# Refining a minibinder against an Lrp/AsnC family regulator

The surface covered by the binder was an exposed strand edge and the helix beside it, with leucines forming a hydrophobic patch between them and charged residues around the rim. It belonged to an Lrp/AsnC family transcriptional regulator from Actinomycetota, of which the sequence used may be a single domain.

Target sequence: MDTIDRKILRALLEDGRQTNARLAERVGLSPSATLERVRRLERNGSIRGYRAVIDPEAVGYGVQALVGIRLRTHVAAGIQPFERAVQEVEGIVSCYHVTGPFDYVLHVVARDLADLRDLNNNQIAALPSMGRLESLLVLSEIKTGPVWPLQE

Starting minibinder, 87 residues: SRAFAELGLERAVYVPFGPGRSGEEELRDLRELAREIRAVLREVQRELAAAGGRDPELRKLIRRLRSYLRQIRRIAEEVREEMRRAQ

This is the structural model for those sequences.
Amino acid sequence: MDTIDRKILRALLEDGRQTNARLAERVGLSPSATLERVRRLERNGSIRGYRAVIDPEAVGYGVQALVGIRLRTHVAAGIQPFERAVQEVEGIVSCYHVTGPFDYVLHVVARDLADLRDLNNNQIAALPSMGRLESLLVLSEIKTGPVWPLQE
Amino acid sequence: SRAFAELGLERAVYVPFGPGRSGEEELRDLRELAREIRAVLREVQRELAAAGGRDPELRKLIRRLRSYLRQIRRIAEEVREEMRRAQ
Repeated sequence: MDTIDRKILRALLEDGRQTNARLAERVGLSPSATLERVRRLERNGSIRGYRAVIDPEAVGYGVQALVGIRLRTHVAAGIQPFERAVQEVEGIVSCYHVTGPFDYVLHVVARDLADLRDLNNNQIAALPSMGRLESLLVLSEIKTGPVWPLQE
Repeated sequence: SRAFAELGLERAVYVPFGPGRSGEEELRDLRELAREIRAVLREVQRELAAAGGRDPELRKLIRRLRSYLRQIRRIAEEVREEMRRAQ
């Protein structure tokens, strides 16, 4: 990963829809050299994909919560079904295996608090190996992203 | 911001949803959640007044907090109905 690759990544973090010609102008390379570098960054996994950054409220999600999960068991046979089942719960947008008093932290979205109540009581609580959960209501988003820091 | 730290928004706001809760426990916790949200709402309203009433982010937060209070009232009604139907 060299300085030009970092310039490319910074430019794409700002605008992932820009043309290759625009990107080449910004990083000071020919269009063909720029495209070659972008394709390499895609192939080697430095660029994992391109996605729109969407405001959840604009699409009807008025509630976000962080849900701490403690499983009843920590053997692999109990953990793997939980991790698979998490993938199928639509309201769970991220799931992190963590250190500390919880095994996992979920980021969830819901239309409203009644929907969150249903999600916690009837979907998350029904996941395999579930022990206990605690939920923190997100009141506002102060800094959103991710915008990964890149060195020059 | 510094304003949010001064309002005590660094404290966790726990949502009382989860398995194994009785209707009475849930109602008690919903009342407690509503009290906590009203306290935050009062502090944010004071901050907005101090900012001359023109802070769009504070106005948005106020609308969200008021919406949560209405929703909590509706959930409490649903819990009471569920408890009554179980009798």

All structures and binding effects described here are computed estimates, which only experiments could confirm.

At the start, a binder loop ran along the target's strand, with Val13 and Val15 forming backbone hydrogen bonds to target Leu137 and Ser135. Binder Phe17 lay against the neighbouring helix, while the binder's third helix covered target Leu113. Each round altered the template, meaning the best design so far, and was judged against it.

## Round 1: positions 17, 68, 75 and 78

Asparagine in place of Phe17, leucine in place of Tyr68, lysine in place of Ile75 and aspartate in place of Glu78 greatly reduced predicted binding. The variant could not be placed reliably on the target, so its contacts were unknown.

In the template, Phe17, Tyr68 and Ile75 all touched target Leu113, while Glu78 only grazed target Arg117. Replacing part of a leucine's hydrophobic cover with polar groups was probably costly, though no single change could be blamed. The starting design remained the template.

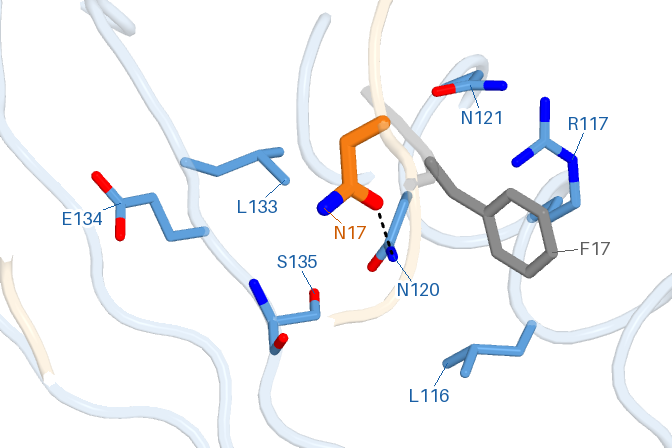
Asparagine (orange) in place of binder Phe17 (gray), with target residues including Leu116, Arg117 and Asn120 in blue. Throughout, dashed lines are the polar contacts of just the one model drawn; the text counts only contacts that most of the models share.

## Round 2: position 14

Tryptophan in place of Tyr14 left predicted binding essentially unchanged. The tyrosine had rested on target Leu136, and tryptophan kept that contact while also reaching Glu134. Either ring apparently covered the leucine adequately, and the extra contact brought no clear benefit. Tyr14 was retained.

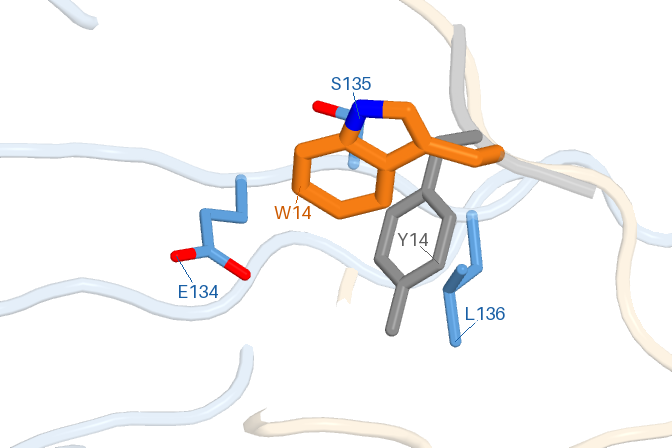
Tryptophan in place of binder Tyr14, beside target Glu134, Ser135 and Leu136.

## Round 3: positions 4 and 75

With tryptophan in place of Phe4 and valine in place of Ile75, the modelled interface improved, and both changes entered the template.

Phe4, in the first helix, had made no lasting contact. Tryptophan spread across target Leu66, Val67, Gly68, Phe102, Val105, Glu134 and Leu136 and hydrogen-bonded to the Glu134 backbone. Binder Glu6 and Leu7 also came against target Pro101 and Phe102, whereas Val75 simply kept the isoleucine's partners, target Leu113 and Ala114. A broad ring suits such a largely nonpolar sheet face, making tryptophan the likelier contributor, although it was not tested alone.

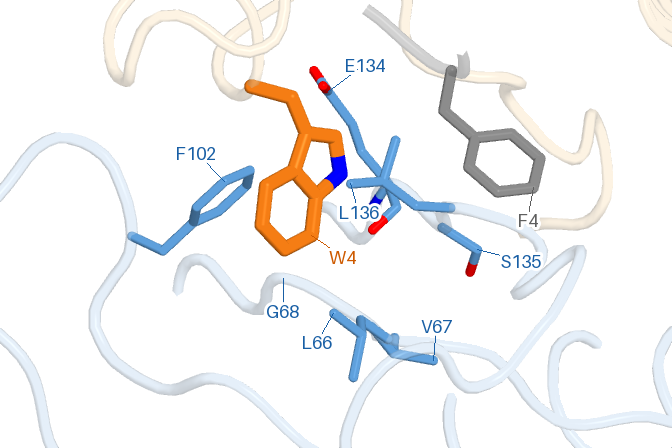
Tryptophan in place of binder Phe4, with the old binder laid onto the new pose, near target Leu66, Phe102, Glu134 and Leu136.

## Round 4: position 33

Phenylalanine in place of Leu33 was predicted to be advantageous and was carried forward. From the second helix, leucine had not consistently reached the target, but the longer aromatic side chain met target Leu113 and Leu137. Although some contacts shifted elsewhere, the gain belonged to this one change, which plausibly filled a gap over the two leucines.

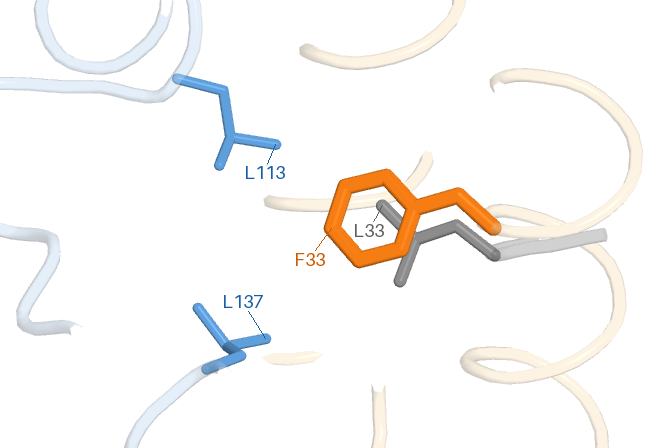
Phenylalanine in place of binder Leu33, with target Leu113 and Leu137.

## Round 5: positions 13 and 17

Alanine in place of Val13 and arginine in place of Phe17 made the modelled interface deteriorate sharply, and neither was kept.

Phe17 had nestled among target Leu113, Leu116, Arg117 and Asn120. Arginine instead contacted target Asn121 and brought its positive charge close to Arg117. Ala13 lost the valine's packing and backbone bond with target Leu137, and the binder shifted, loosening its Trp4. Charge repulsion and lost hydrophobic contact may both have contributed.

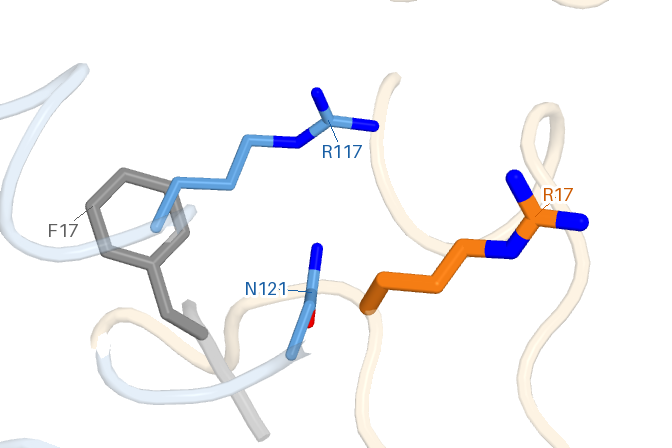
Arginine in place of binder Phe17, with the old binder laid onto the new pose, near target Arg117 and Asn121.

## Round 6: positions 13 and 15

Methionine in place of Val13, together with leucine in place of Val15, reduced predicted binding. Met13 gave up the backbone bond to target Leu137. Leu15 kept its bond to target Ser135 but exchanged contact with Leu116 for Leu113, and binder Trp4 lost target Leu66 and Gly68. Compact, beta-branched valines favor an extended backbone, which may explain why other hydrophobic residues were poor substitutes. Both valines stayed.

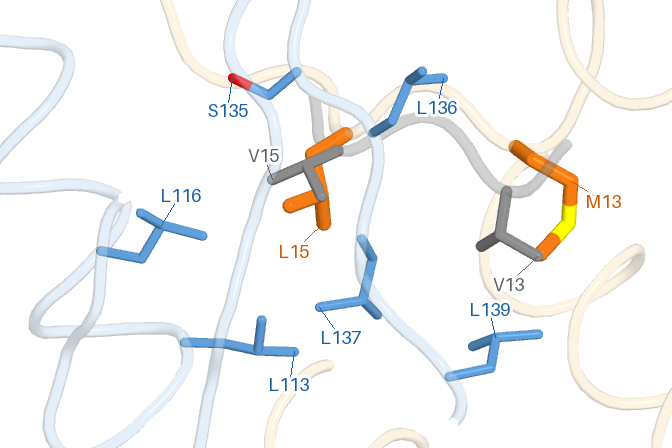
Methionine and leucine in place of binder Val13 and Val15, near target Leu113, Leu116, Ser135 and Leu137.

## Round 7: positions 71 and 74

The pairing of valine in place of Gln71 with leucine in place of Arg74 was predicted to be damaging and was dropped. Gln71 had touched target Asp112 and Leu113 and hydrogen-bonded to the Leu113 backbone. Valine, whose side chain cannot form that bond, kept only the leucine contact, and binder Val75 drew away from the same leucine. Position 74 had no stable contact in either form, so the glutamine was probably the greater loss.

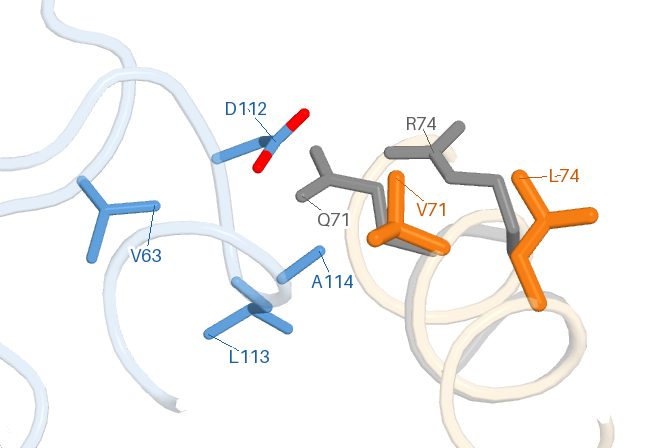
Valine and leucine in place of binder Gln71 and Arg74, with target Asp112, Leu113 and Ala114.

## Round 8: positions 6 and 18

Alanine in place of Glu6 and arginine in place of Gly18 improved predicted binding, giving a new template. Arg18 preserved the glycine's backbone hydrogen bond to target Asn121 and added packing against Leu133. Glu6 had by now only brushed target Pro101, and alanine made no persistent contact. The new leucine contact may have helped, as may alanine's preference for helices.

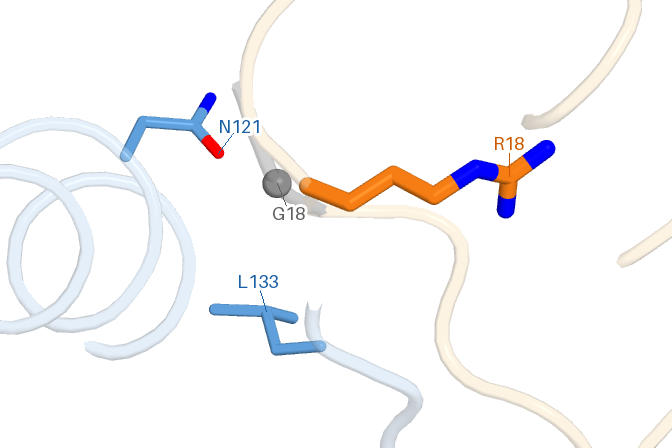
Arginine in place of binder Gly18, beside target Asn121 and Leu133.

## Round 9: positions 3, 11, 18 and 44

This round put glycine in place of Ala3, aspartate in place of Arg11, isoleucine in place of Arg18 and alanine in place of Val44. The modelled interface improved, and all four were carried forward.

The contacts did not explain the gain. Gly3 kept a backbone bond to target Glu134 but lost packing against Pro101 and Phe102. Ile18 only skimmed the arginine's former partners, target Asn121 and Leu133, and positions 11 and 44 had no regular contact before or after.

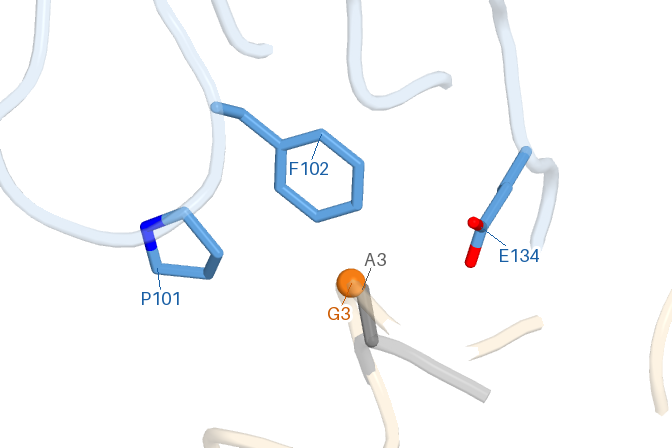
Glycine in place of binder Ala3, near target Pro101, Phe102 and Glu134.

## Round 10: position 4

Leucine in place of Trp4 was predicted to be tolerated, with no clear gain, so the template kept tryptophan. Leucine no longer reached target Leu66, Val67, Gly68 or Val105, but still lay against Phe102, Glu134 and Leu136. Binder Leu7 and Leu9 gained contacts with target Phe102 and Leu136, perhaps compensating for the smaller side chain.

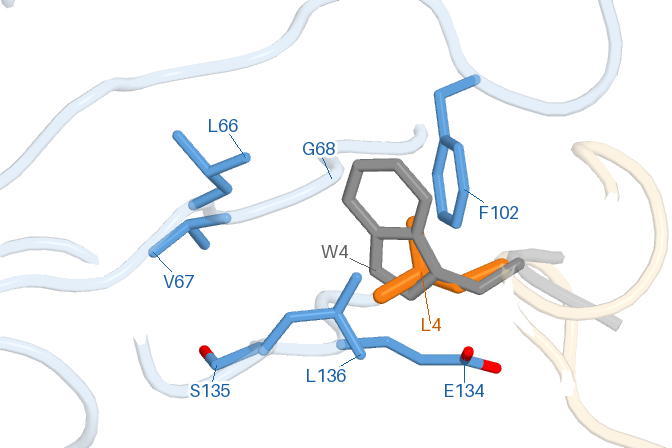
Leucine in place of binder Trp4, with target Leu66, Phe102, Glu134 and Leu136.

## Round 11: positions 4 and 19

With asparagine in place of Trp4 and serine in place of Pro19, predicted binding was greatly reduced, and the template stood. Asn4 maintained none of the tryptophan's contacts. Pro19 had rested on target Asn121, Ala125 and Leu133, whereas serine scarcely reached Asn121. Small polar residues seemingly left two largely hydrophobic patches uncovered, though their separate costs were unknown.

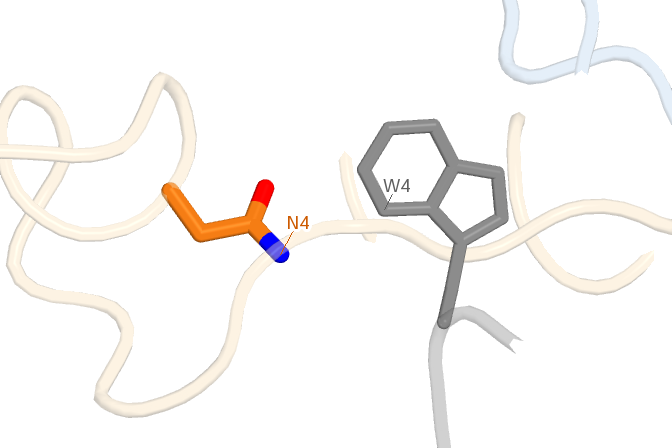
Asparagine in place of binder Trp4, with the old binder laid onto the new pose and no target residue near enough to draw.

## Round 12: positions 14 and 79

Glutamate in place of Tyr14 and tyrosine in place of Val79 were together predicted to be severely damaging, and both were discarded. Glu14 gave up the ring's contact with target Leu136 and sat near the similarly charged Glu134. Tyr79 leaned on target Arg117, which valine had hardly touched, while binder Glu26 lost its packing there. Repulsion at the strand was a plausible cause, but disturbance around the arginine could not be excluded.

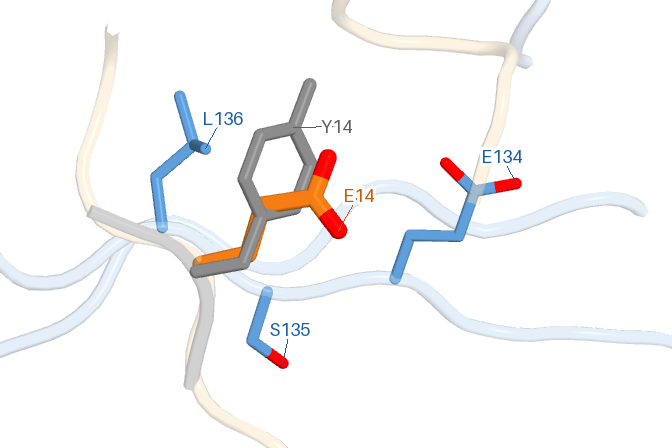
Glutamate in place of binder Tyr14, beside target Glu134, Ser135 and Leu136.

## Round 13: positions 15 and 33

Given histidine in place of Val15 and methionine in place of Phe33, the modelled interface deteriorated badly. His15 lost the valine's backbone bond to target Ser135 and its packing against Leu116 and Leu137. Met33 lost target Leu113 and only grazed Leu137. The backbone bond from binder Val13 disappeared too, suggesting that strand pairing depended on a close hydrophobic fit alongside it. Neither change was adopted.

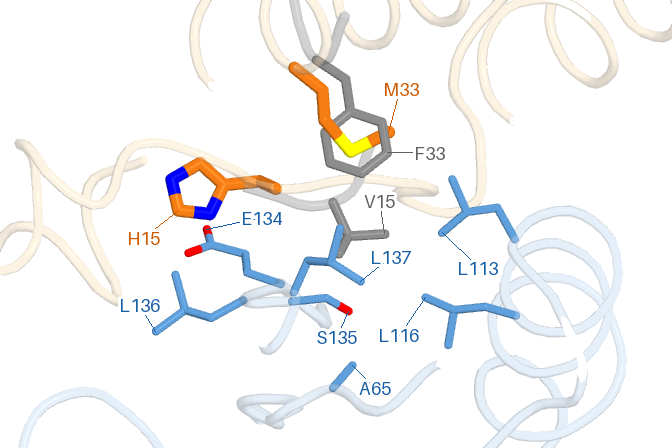
Histidine and methionine in place of binder Val15 and Phe33, near target Leu113, Leu116, Ser135 and Leu137.

## Round 14: positions 17 and 68

Aspartate in place of Phe17 and asparagine in place of Tyr68 sharply reduced predicted binding and were rejected. No trustworthy model of the complex emerged. In the template, both rings had covered target Leu113, with Phe17 also reaching target Leu116 and Tyr68 reaching target Leu137. As in round 1, removing both probably stripped away important packing, but their individual roles remained unresolved.

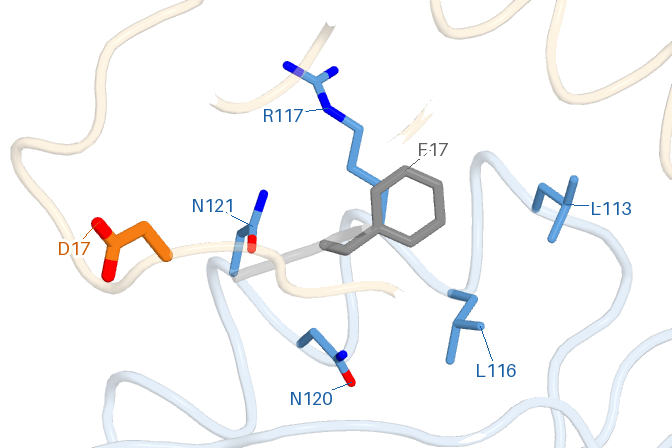
Aspartate in place of binder Phe17, with the variant laid onto the template's pose, near target Leu113, Leu116, Arg117 and Asn120.

## Round 15: position 65

With tyrosine in place of Leu65, predicted binding was about unchanged. Leucine had made only glancing contact with target Leu139, whereas tyrosine packed against it and hydrogen-bonded to its backbone. Binder Leu61 lost its own contact with that residue, so one interaction may simply have displaced another. The template kept Leu65.

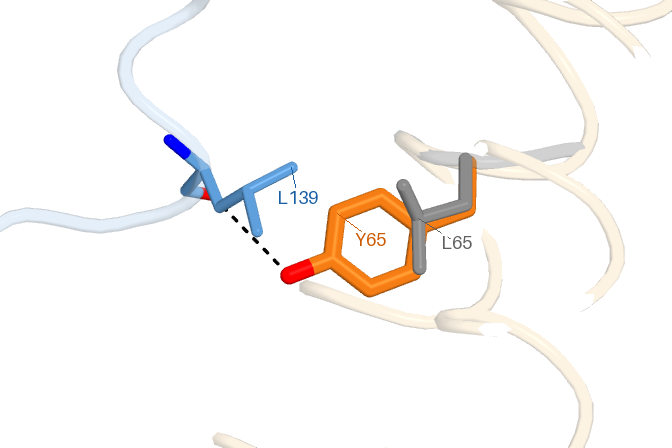
Tyrosine in place of binder Leu65, beside target Leu139.

## Round 16: positions 33 and 65

Alanine in place of Phe33, combined with valine in place of Leu65, was predicted to be highly damaging and was not kept. Alanine fell short of target Leu113 and Leu137, and binder Tyr68 swapped contacts with target Gly62 and Leu113 for Val138 and Leu139. Position 65 remained marginal at target Leu139. Taken with round 4, this pointed to the missing ring as the likelier cause.

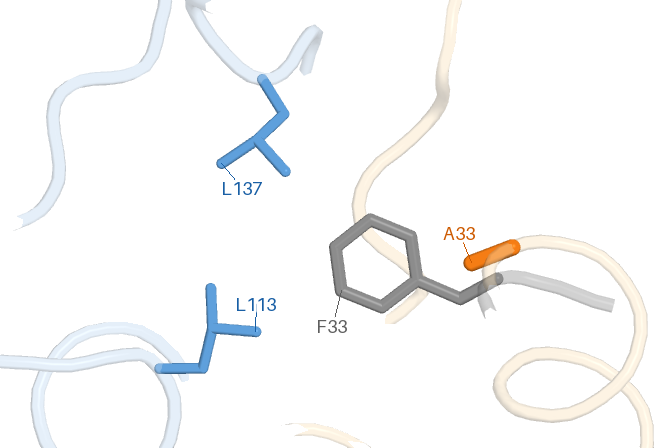
Alanine in place of binder Phe33, with target Leu113 and Leu137.

## Round 17: positions 6 and 64

Glycine in place of Ala6 and glutamine in place of Arg64 left predicted binding roughly unchanged, and the template was retained. Ala6 touched target Pro101 in this template, and glycine lost that contact. Gln64 gave up a salt bridge to target Glu57 and a hydrogen bond to the Leu139 backbone. These interactions appeared dispensable, perhaps because water competes well for polar groups at an interface's rim.

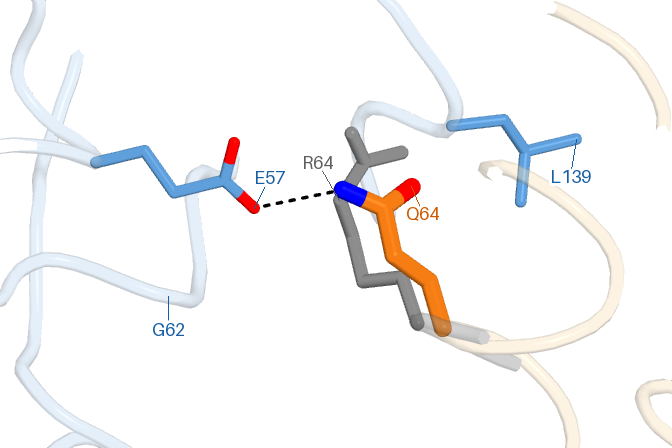
Glutamine in place of binder Arg64, near target Glu57, Gly62 and Leu139.

## The best design and what the target favors

The template from round 9 was the best overall, with predicted binding greatly improved over the start and a confidently modelled interface. Its new residues were Gly3, Trp4, Ala6, Asp11, Ile18, Phe33, Ala44 and Val75.

Final sequence: SRGWAALGLEDAVYVPFIPGRSGEEELRDLREFAREIRAVLREAQRELAAAGGRDPELRKLIRRLRSYLRQIRRVAEEVREEMRRAQ

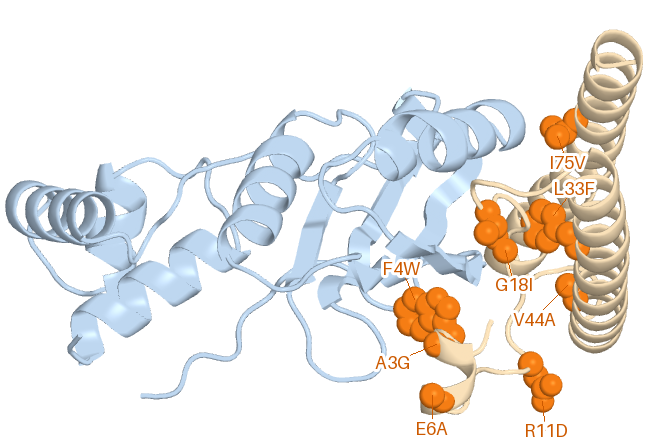
The whole final complex, with the target pale blue, the binder pale orange and side chains that differ from the start as orange spheres.

The predictions favored close hydrophobic cover over target Leu113, Leu116 and Leu137, supplied largely by aromatic rings at binder positions 17, 33 and 68, of which only Phe33 was tested alone. Alongside these, they favored valines at 13 and 15 for pairing with the target's strand, an aromatic residue at 14, and a hydrogen-bonding glutamine at 71. A second patch around target Phe102 and Leu136 suited either tryptophan or leucine at binder position 4, while binder positions 6, 64 and 65 allowed some freedom.

The predictions, mostly from combined changes, argued against small or polar replacements for the hydrophobic anchors and against bulkier residues at binder positions 13 and 15. They also disfavored like charges facing each other, whether positive at binder position 17 near target Arg117 or negative at binder position 14 near target Glu134.